Substitutions in a minibinder against a PqqD family chaperone

The starting design was an 89-residue minibinder modelled against a PqqD family peptide modification chaperone. Every structure and outcome here was computed, and none was measured.

Target sequence: MSKFIMRHPDLLAVPMDGDLVMMSISQGRYYGINPVGAIIWETLQTPQTMEQLYQAVVAEFAVDAETCANDVQSFITQLLDAQIVQYA

Starting binder: DEEEEEEEEDEEGEGGPFGNPDADMAEVIRFHRRLARALRRTYPDYARRLRPFIRQLRRARRAGDRARFQAILAEIRALLAEVLEVQQQ

Predicted complex (target, then binder):
């Protein structure tokens, strides 16, 4: 029953050693994305649920699950607000 | 290929709009240098095409020429739209 999240088609994203450089071509805005966001973006090569994104971050960084969950949720909310990602 | 001078004000997060000539211009230039380096592996032709624009941005910043700076950014945006089109094929 979880909704799927996908990349927004207007975003140019280029990964760089665990960081992500992103730009909204239509808005002329650009974003510095930390290594957690880079993993999320790479995982979104195909649509994913929030839980799948959470698991991908935990698997990659082996961080505390409670801290990771808060960071991931907050970060995805920011990405949705900025139209970097969208619900499918 | 100039070394980054390590700007005193390193901002992370949402993104730098095109507007404030002193702080925003330096941030915009640093972003595009990072972008050119990142593009080298995946889109080397576009990275090569981007570098002359970065040099032009620096010249416009040195001259305090906001109109020229914005015009160069418009050229860069058109270039990056081509990259986005290729990425989505």
């Amino acid at each position: 029953m979880s909704k799927f999240i996908m990349r927004h088609p207007d975003l140019l994203a280029v990964p760089m050693d665990g960081d992500l450089v992103m730009m909204s071509i239509s808005q002329g805005r650009y974003y510095g994305i930390n290594p957690v966001g880079a993993i999320i973006w790479e995982t979104l090569q195909t649509p994913q649920t929030m839980e799948q994104l959470y698991q991908a971050v935990v698997a990659e960084f082996a961080v505390d699950a409670e801290t990771c969950a808060n960071d991931v949720q907050s970060f995805i909310t920011q990405l949705l607000d900025a139209q970097i990602v969208q619900y499918a | 290929d100039e070394e980054e001078e390590e700007e005193e004000e390193d901002e992370e997060g949402e993104g730098g709009p095109f507007g404030n000539p002193d702080a925003d211009m330096a941030e915009v230039i640093r972003f595009h240098r990072r972008l050119a380096r990142a593009l080298r592996r995946t889109y080397p032709d576009y990275a090569r095409r981007l570098r002359p624009f970065i040099r032009q941005l620096r010249r416009a910043r040195r001259a305090g020429d906001r109109a020229r700076f914005q015009a160069i950014l418009a050229e860069i945006r058109a270039l990056l739209a081509e990259v986005l089109e290729v990425q989505q094929q």

The binder lay across the target's strands. From its helix 1, F31 rested against target M23 and Y30, R34 and A38 against M16, and L35 and L39 against V14. From helix 3, L80, V83 and L84 gathered around target L12, while Q87 and Q88 hydrogen-bonded to the target backbone. A binder loop reached target Y30 and G28 through G16 and F18. Each variant was made from, and compared with, the best design so far, called the parent sequence.

Variant 1. G13→E and E14→I altered two binder loop residues that had only grazed the target, both at Y31 and E14 also at Y30. The pair was predicted to be tolerated, but without a gain it was not kept. The variant had no reliable pose, so its new contacts were unknown.

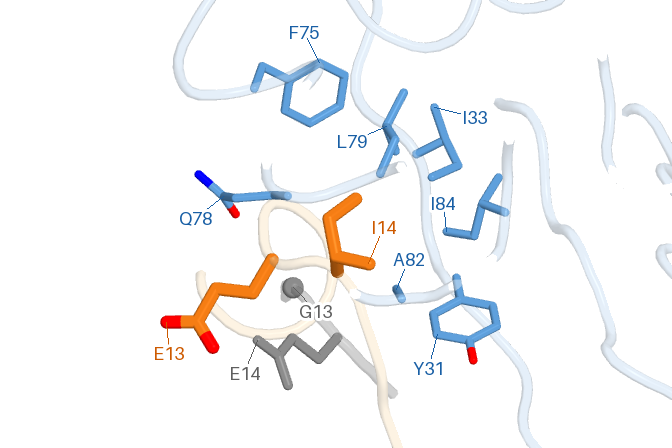
G13→E and E14→I near target Y31, Q78 and I84, with old side chains gray, new ones orange and target residues blue. The close-ups each come from a single predicted structure, whose polar contacts are dashed; the text follows the consensus of the predictions, so the two can differ.

Variant 2. F31→I replaced the helix 1 ring that lay against target M23 and Y30. The prediction came out about level, and the parent stayed. Isoleucine preserved hydrophobic character, which may have sufficed, although the pose was uncertain.

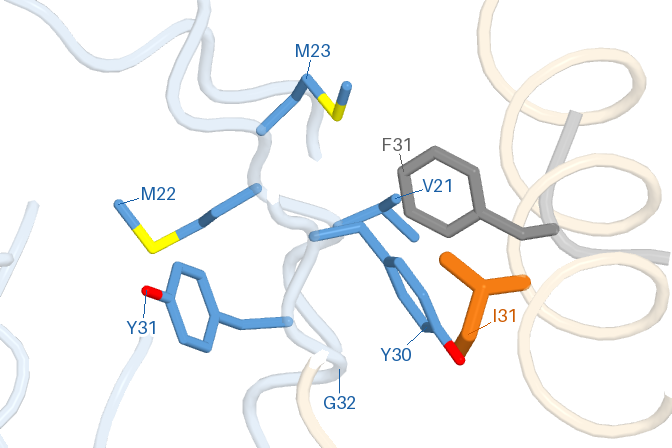
F31→I beside target V21, M23 and Y30.

Variant 3. R77→S and L80→W changed helix 3, where R77 had brushed target I25, Q27 and G28, and L80 had leaned on L12. The modelled interaction got weaker, and both were dropped. No dependable pose emerged. Tryptophan may have been too bulky, but its effect could not be separated from the serine's.

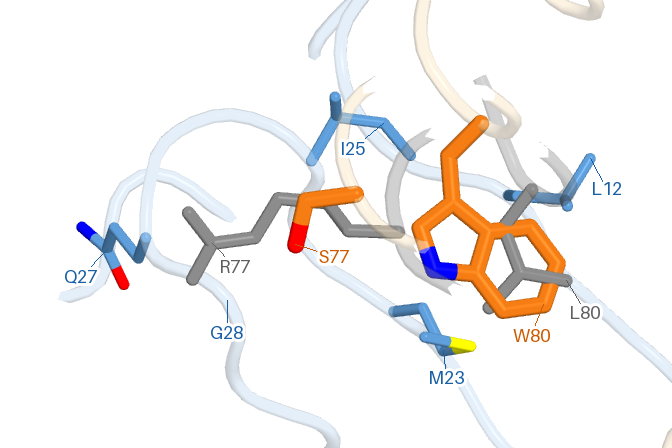
R77→S and L80→W near target L12, M23 and I25.

Variant 4. F31→I, at the contact with target M23 and Y30, was paired with L84→R, whose leucine had touched target D10, L11 and L12. This variant came out behind in the prediction, lacked a settled pose and was discarded. Since F31→I alone had been tolerated, the likelier cause was arginine bringing charge to a largely nonpolar contact.

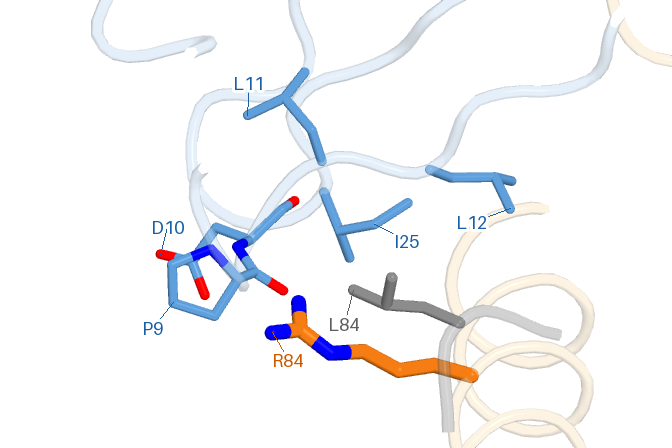
L84→R near target D10, L11 and L12.

Variant 5. H32→F and L39→K were made in helix 1. H32 had no lasting target contact, whereas L39 sat against target V14. The result was a predicted loss, with no trustworthy pose, and the parent was retained. Lysine would be a poor partner for valine, though neither substitution was tested alone.

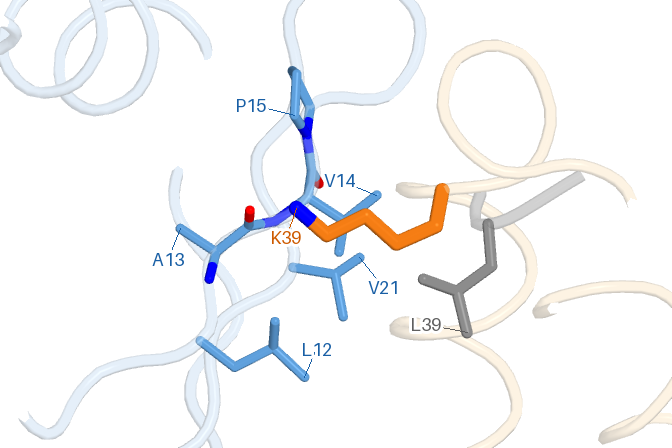
L39→K near target V14, P15 and V21.

Variant 6. F31→L changed the side chain facing target M23 and Y30, and Q88→I replaced a glutamine hydrogen-bonded to the backbone of target P9. Together they were predicted to be damaging and were set aside. The binder could not be placed with confidence. Isoleucine's side chain cannot form that bond, but the leucine may also have contributed.

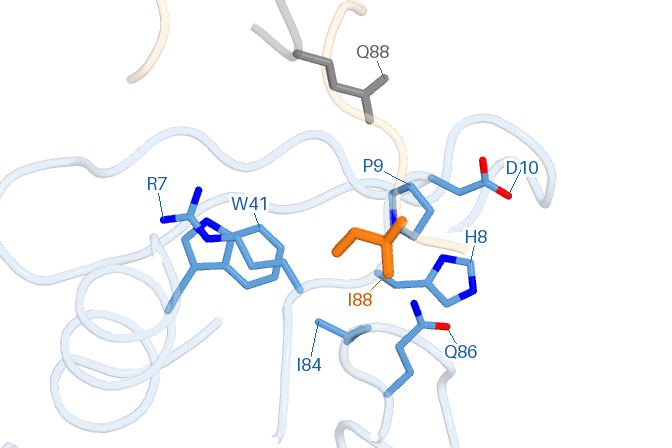
Q88→I near target H8, P9 and D10.

Variant 7. E14→I, at the light loop contact with target Y30 and Y31, was combined with Q87→L, whose glutamine had bonded to the backbone of target A13. The variant was expected to be a weaker binder and was not kept. Its pose was unresolved. Because E14→I had been tolerated in variant 1, suspicion fell on losing the glutamine's amide.

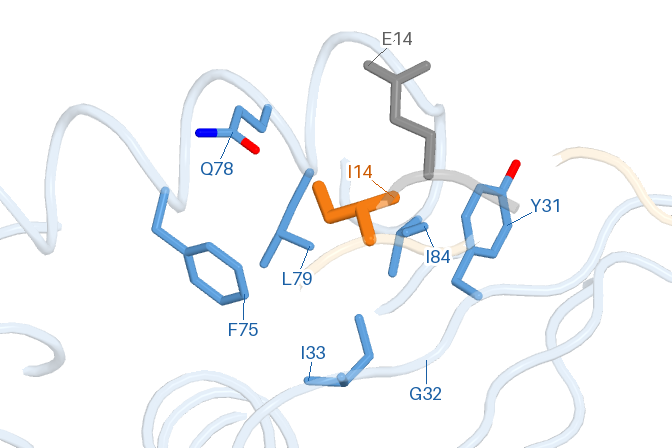
E14→I near target Y31, F75 and Q78.

Variant 8. G13→Q and L80→R replaced a glycine that skimmed target Y31 and the leucine against target L12. The prediction put this pair behind the parent, which remained. No clear pose was found. A long, charged arginine plausibly fitted badly among nonpolar residues, though it was not isolated.

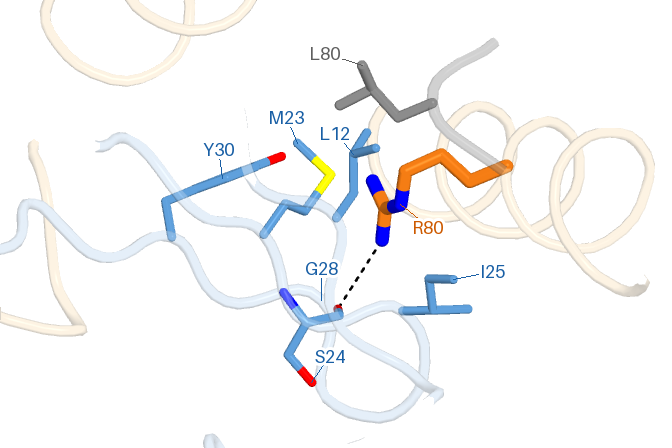
L80→R near target L12, M23 and I25.

Variant 9. G16→I added a branched side chain to a loop residue whose backbone had hydrogen-bonded to target Y30. The modelled interaction was essentially unchanged, and the substitution was not adopted. A backbone bond need not depend on the side chain, but the pose was too uncertain to show whether it survived.

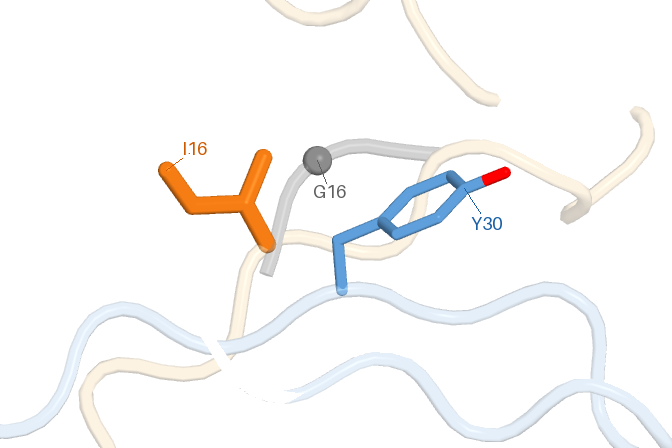
G16→I beside target Y30.

Variant 10. N20→G in the loop and E85→A in helix 3 changed two residues without persistent target contacts. The pair was predicted to be advantageous and became the parent sequence. The binder shifted: G20 lightly touched target R29, H32 met Y30, R37 met M16, and F18 left G28. A85 stayed clear of the target. Glycine's backbone freedom may have let the loop resettle, although the alanine could also have helped.

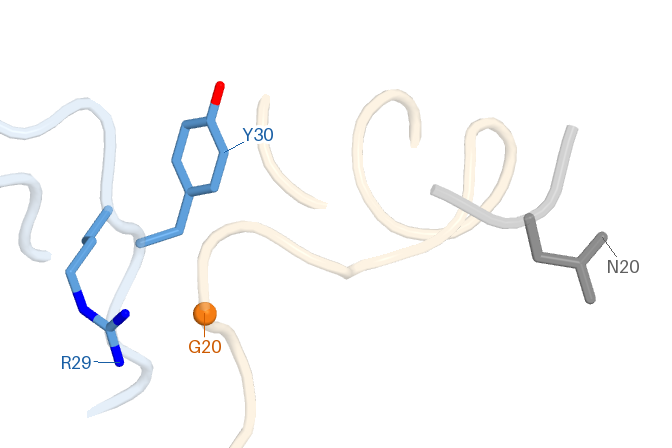
N20→G near target R29 and Y30.

Variant 11. L80→A shortened a leucine that now touched target L12, M23 and I25, while Q88→H replaced the hydrogen-bond partner of target P9. The predicted loss was large, and the pair was rejected. With no reliable pose, this comparison could not distinguish lost packing, a disturbed hydrogen bond or their combination.

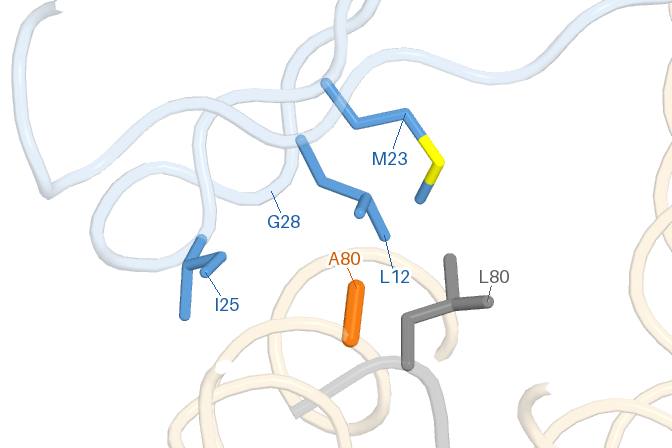
L80→A near target L12, M23, I25 and G28.

Variant 12. G20→S added a small polar side chain where the loop grazed target R29. The modelled interaction weakened, so glycine stayed. The pose was uncertain, but with glycine now ahead of both serine and the asparagine-bearing start, this position seemed to need a backbone shape or close approach that side chains hindered.

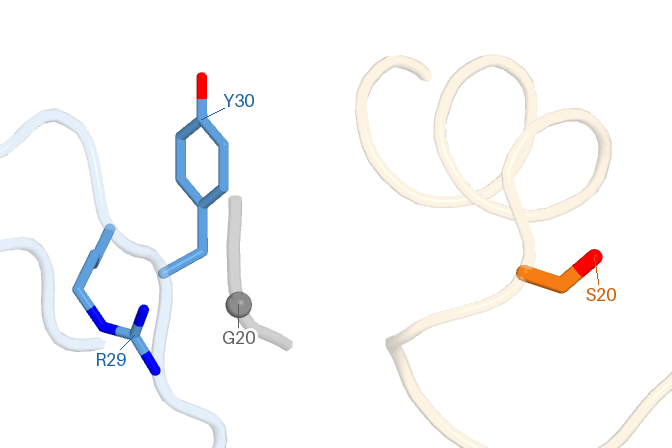
G20→S near target R29 and Y30.

Variant 13. P17→G replaced a loop proline with no steady target contact, and L80→A again trimmed the leucine against target L12, M23 and I25. This variant came out far ahead in the prediction and was carried forward. The G17 backbone hydrogen-bonded to target R29, A80 kept contact with I25, and binder F31 gained M22. Removing proline's ring probably freed the loop to make that bond, though neither substitution was isolated. L80→A was thus workable in this pairing, which pointed toward Q88→H in variant 11.

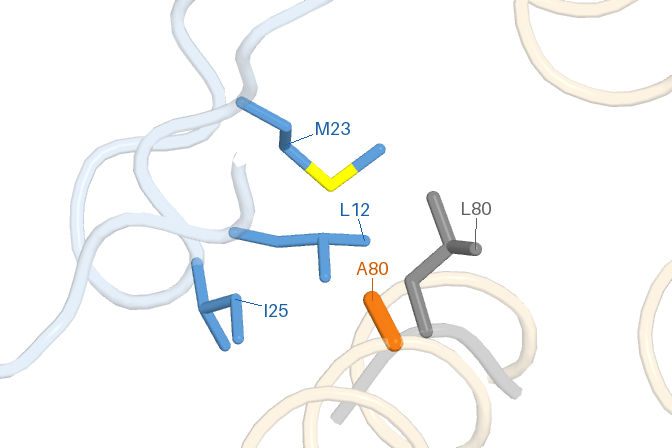
L80→A beside target L12, M23 and I25.

Variant 14. E14→R reversed a loop charge that brushed target G32 and N34, and L35→I reshaped the helix 1 contact with target V21. The combination was predicted to be severely damaging and was dropped. No credible pose remained. Isoleucine branches nearer the backbone and may have disturbed a close fit, but the charge reversal could equally have mattered.

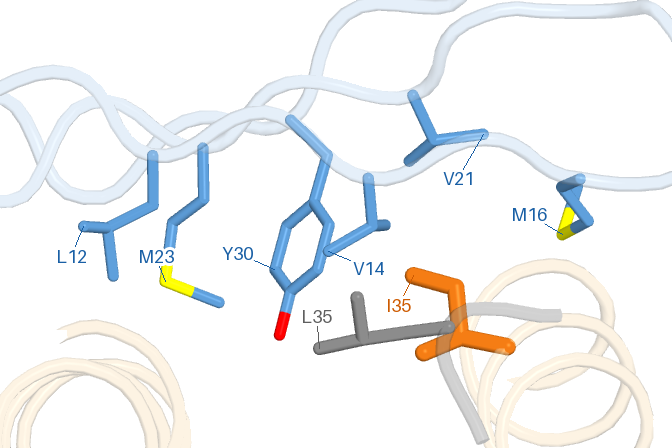
L35→I among target V14, V21 and M23.

Variant 15. A36→K changed a helix 1 residue with no sustained target contact. The variant was expected to be a stronger binder and became the parent sequence. K36 made no steady contact either, so the contacts did not explain the gain.

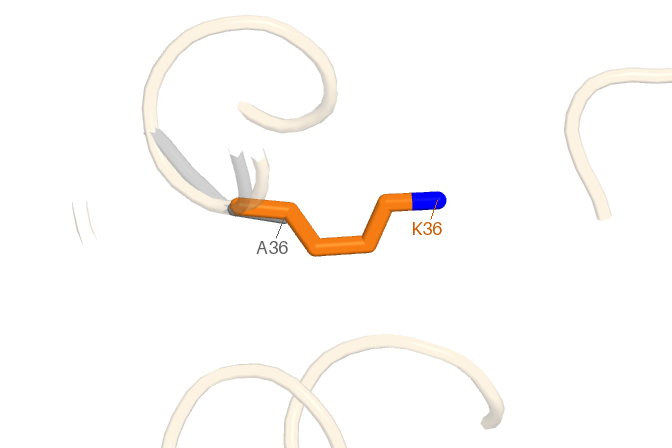
A36→K, with no target residue close enough to be drawn.

Variant 16. R34→H replaced an arginine that lay against target M16 and V21 and formed a salt bridge with D19. V83→T made the contact with target L12 more polar. The modelled interaction got much weaker, and neither was kept. The pose was unreliable. Shorter, mostly neutral histidine would probably lose the salt bridge, and threonine's hydroxyl may have suited leucine poorly.

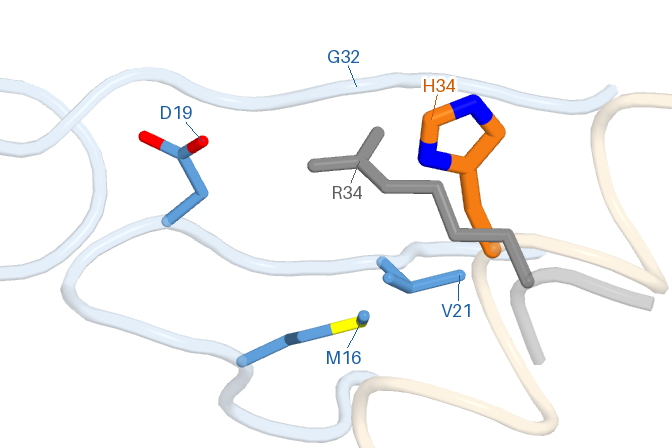
R34→H near target M16, D19 and V21.

The best design came from variant 15 and carried P17→G, N20→G, A36→K, L80→A and E85→A. It was predicted to be far ahead of the start, with a confidently modelled interface.

Final binder: DEEEEEEEEDEEGEGGGFGGPDADMAEVIRFHRRLKRALRRTYPDYARRLRPFIRQLRRARRAGDRARFQAILAEIRALAAEVLAVQQQ

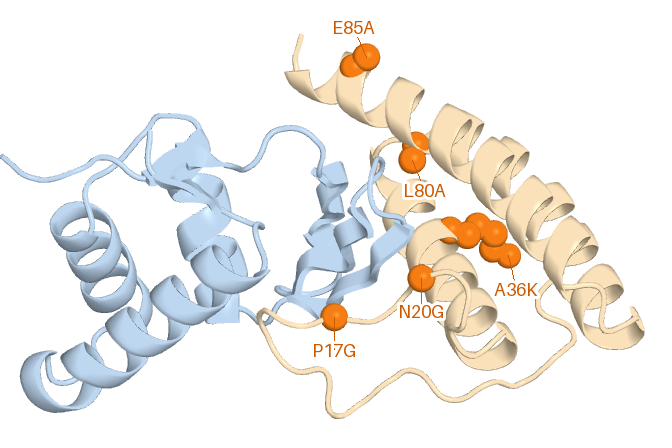
The final complex, with the target pale blue, the binder pale orange and side chains that differ from the start as orange spheres.

The predictions favored nonpolar cover for the target's strands. Binder F31 lay against target V21, M22, M23 and Y30, with V28 and H32 also at Y30, while L35, A38 and L39 covered V14 and V21 between them. On helix 3, V83 met target L12, and R77, A80, A81 and L84 surrounded I25, with alanine enough at position 80. The favored polar contacts were binder R34 to target D19 and binder Q87 to the A13 backbone. In the loop, the predictions favored glycine at 17 and 20, with the G16 and G17 backbones bonding to target R29 and F18 pairing with Y30. Lysine was favored at 36 for no evident reason.

The predictions argued against serine at binder position 20 and, less firmly because the substitutions came in pairs, against positive charge at 39, 80 or 84, tryptophan at 80, isoleucine at 35, threonine at 83, and replacing R34, Q87 or Q88.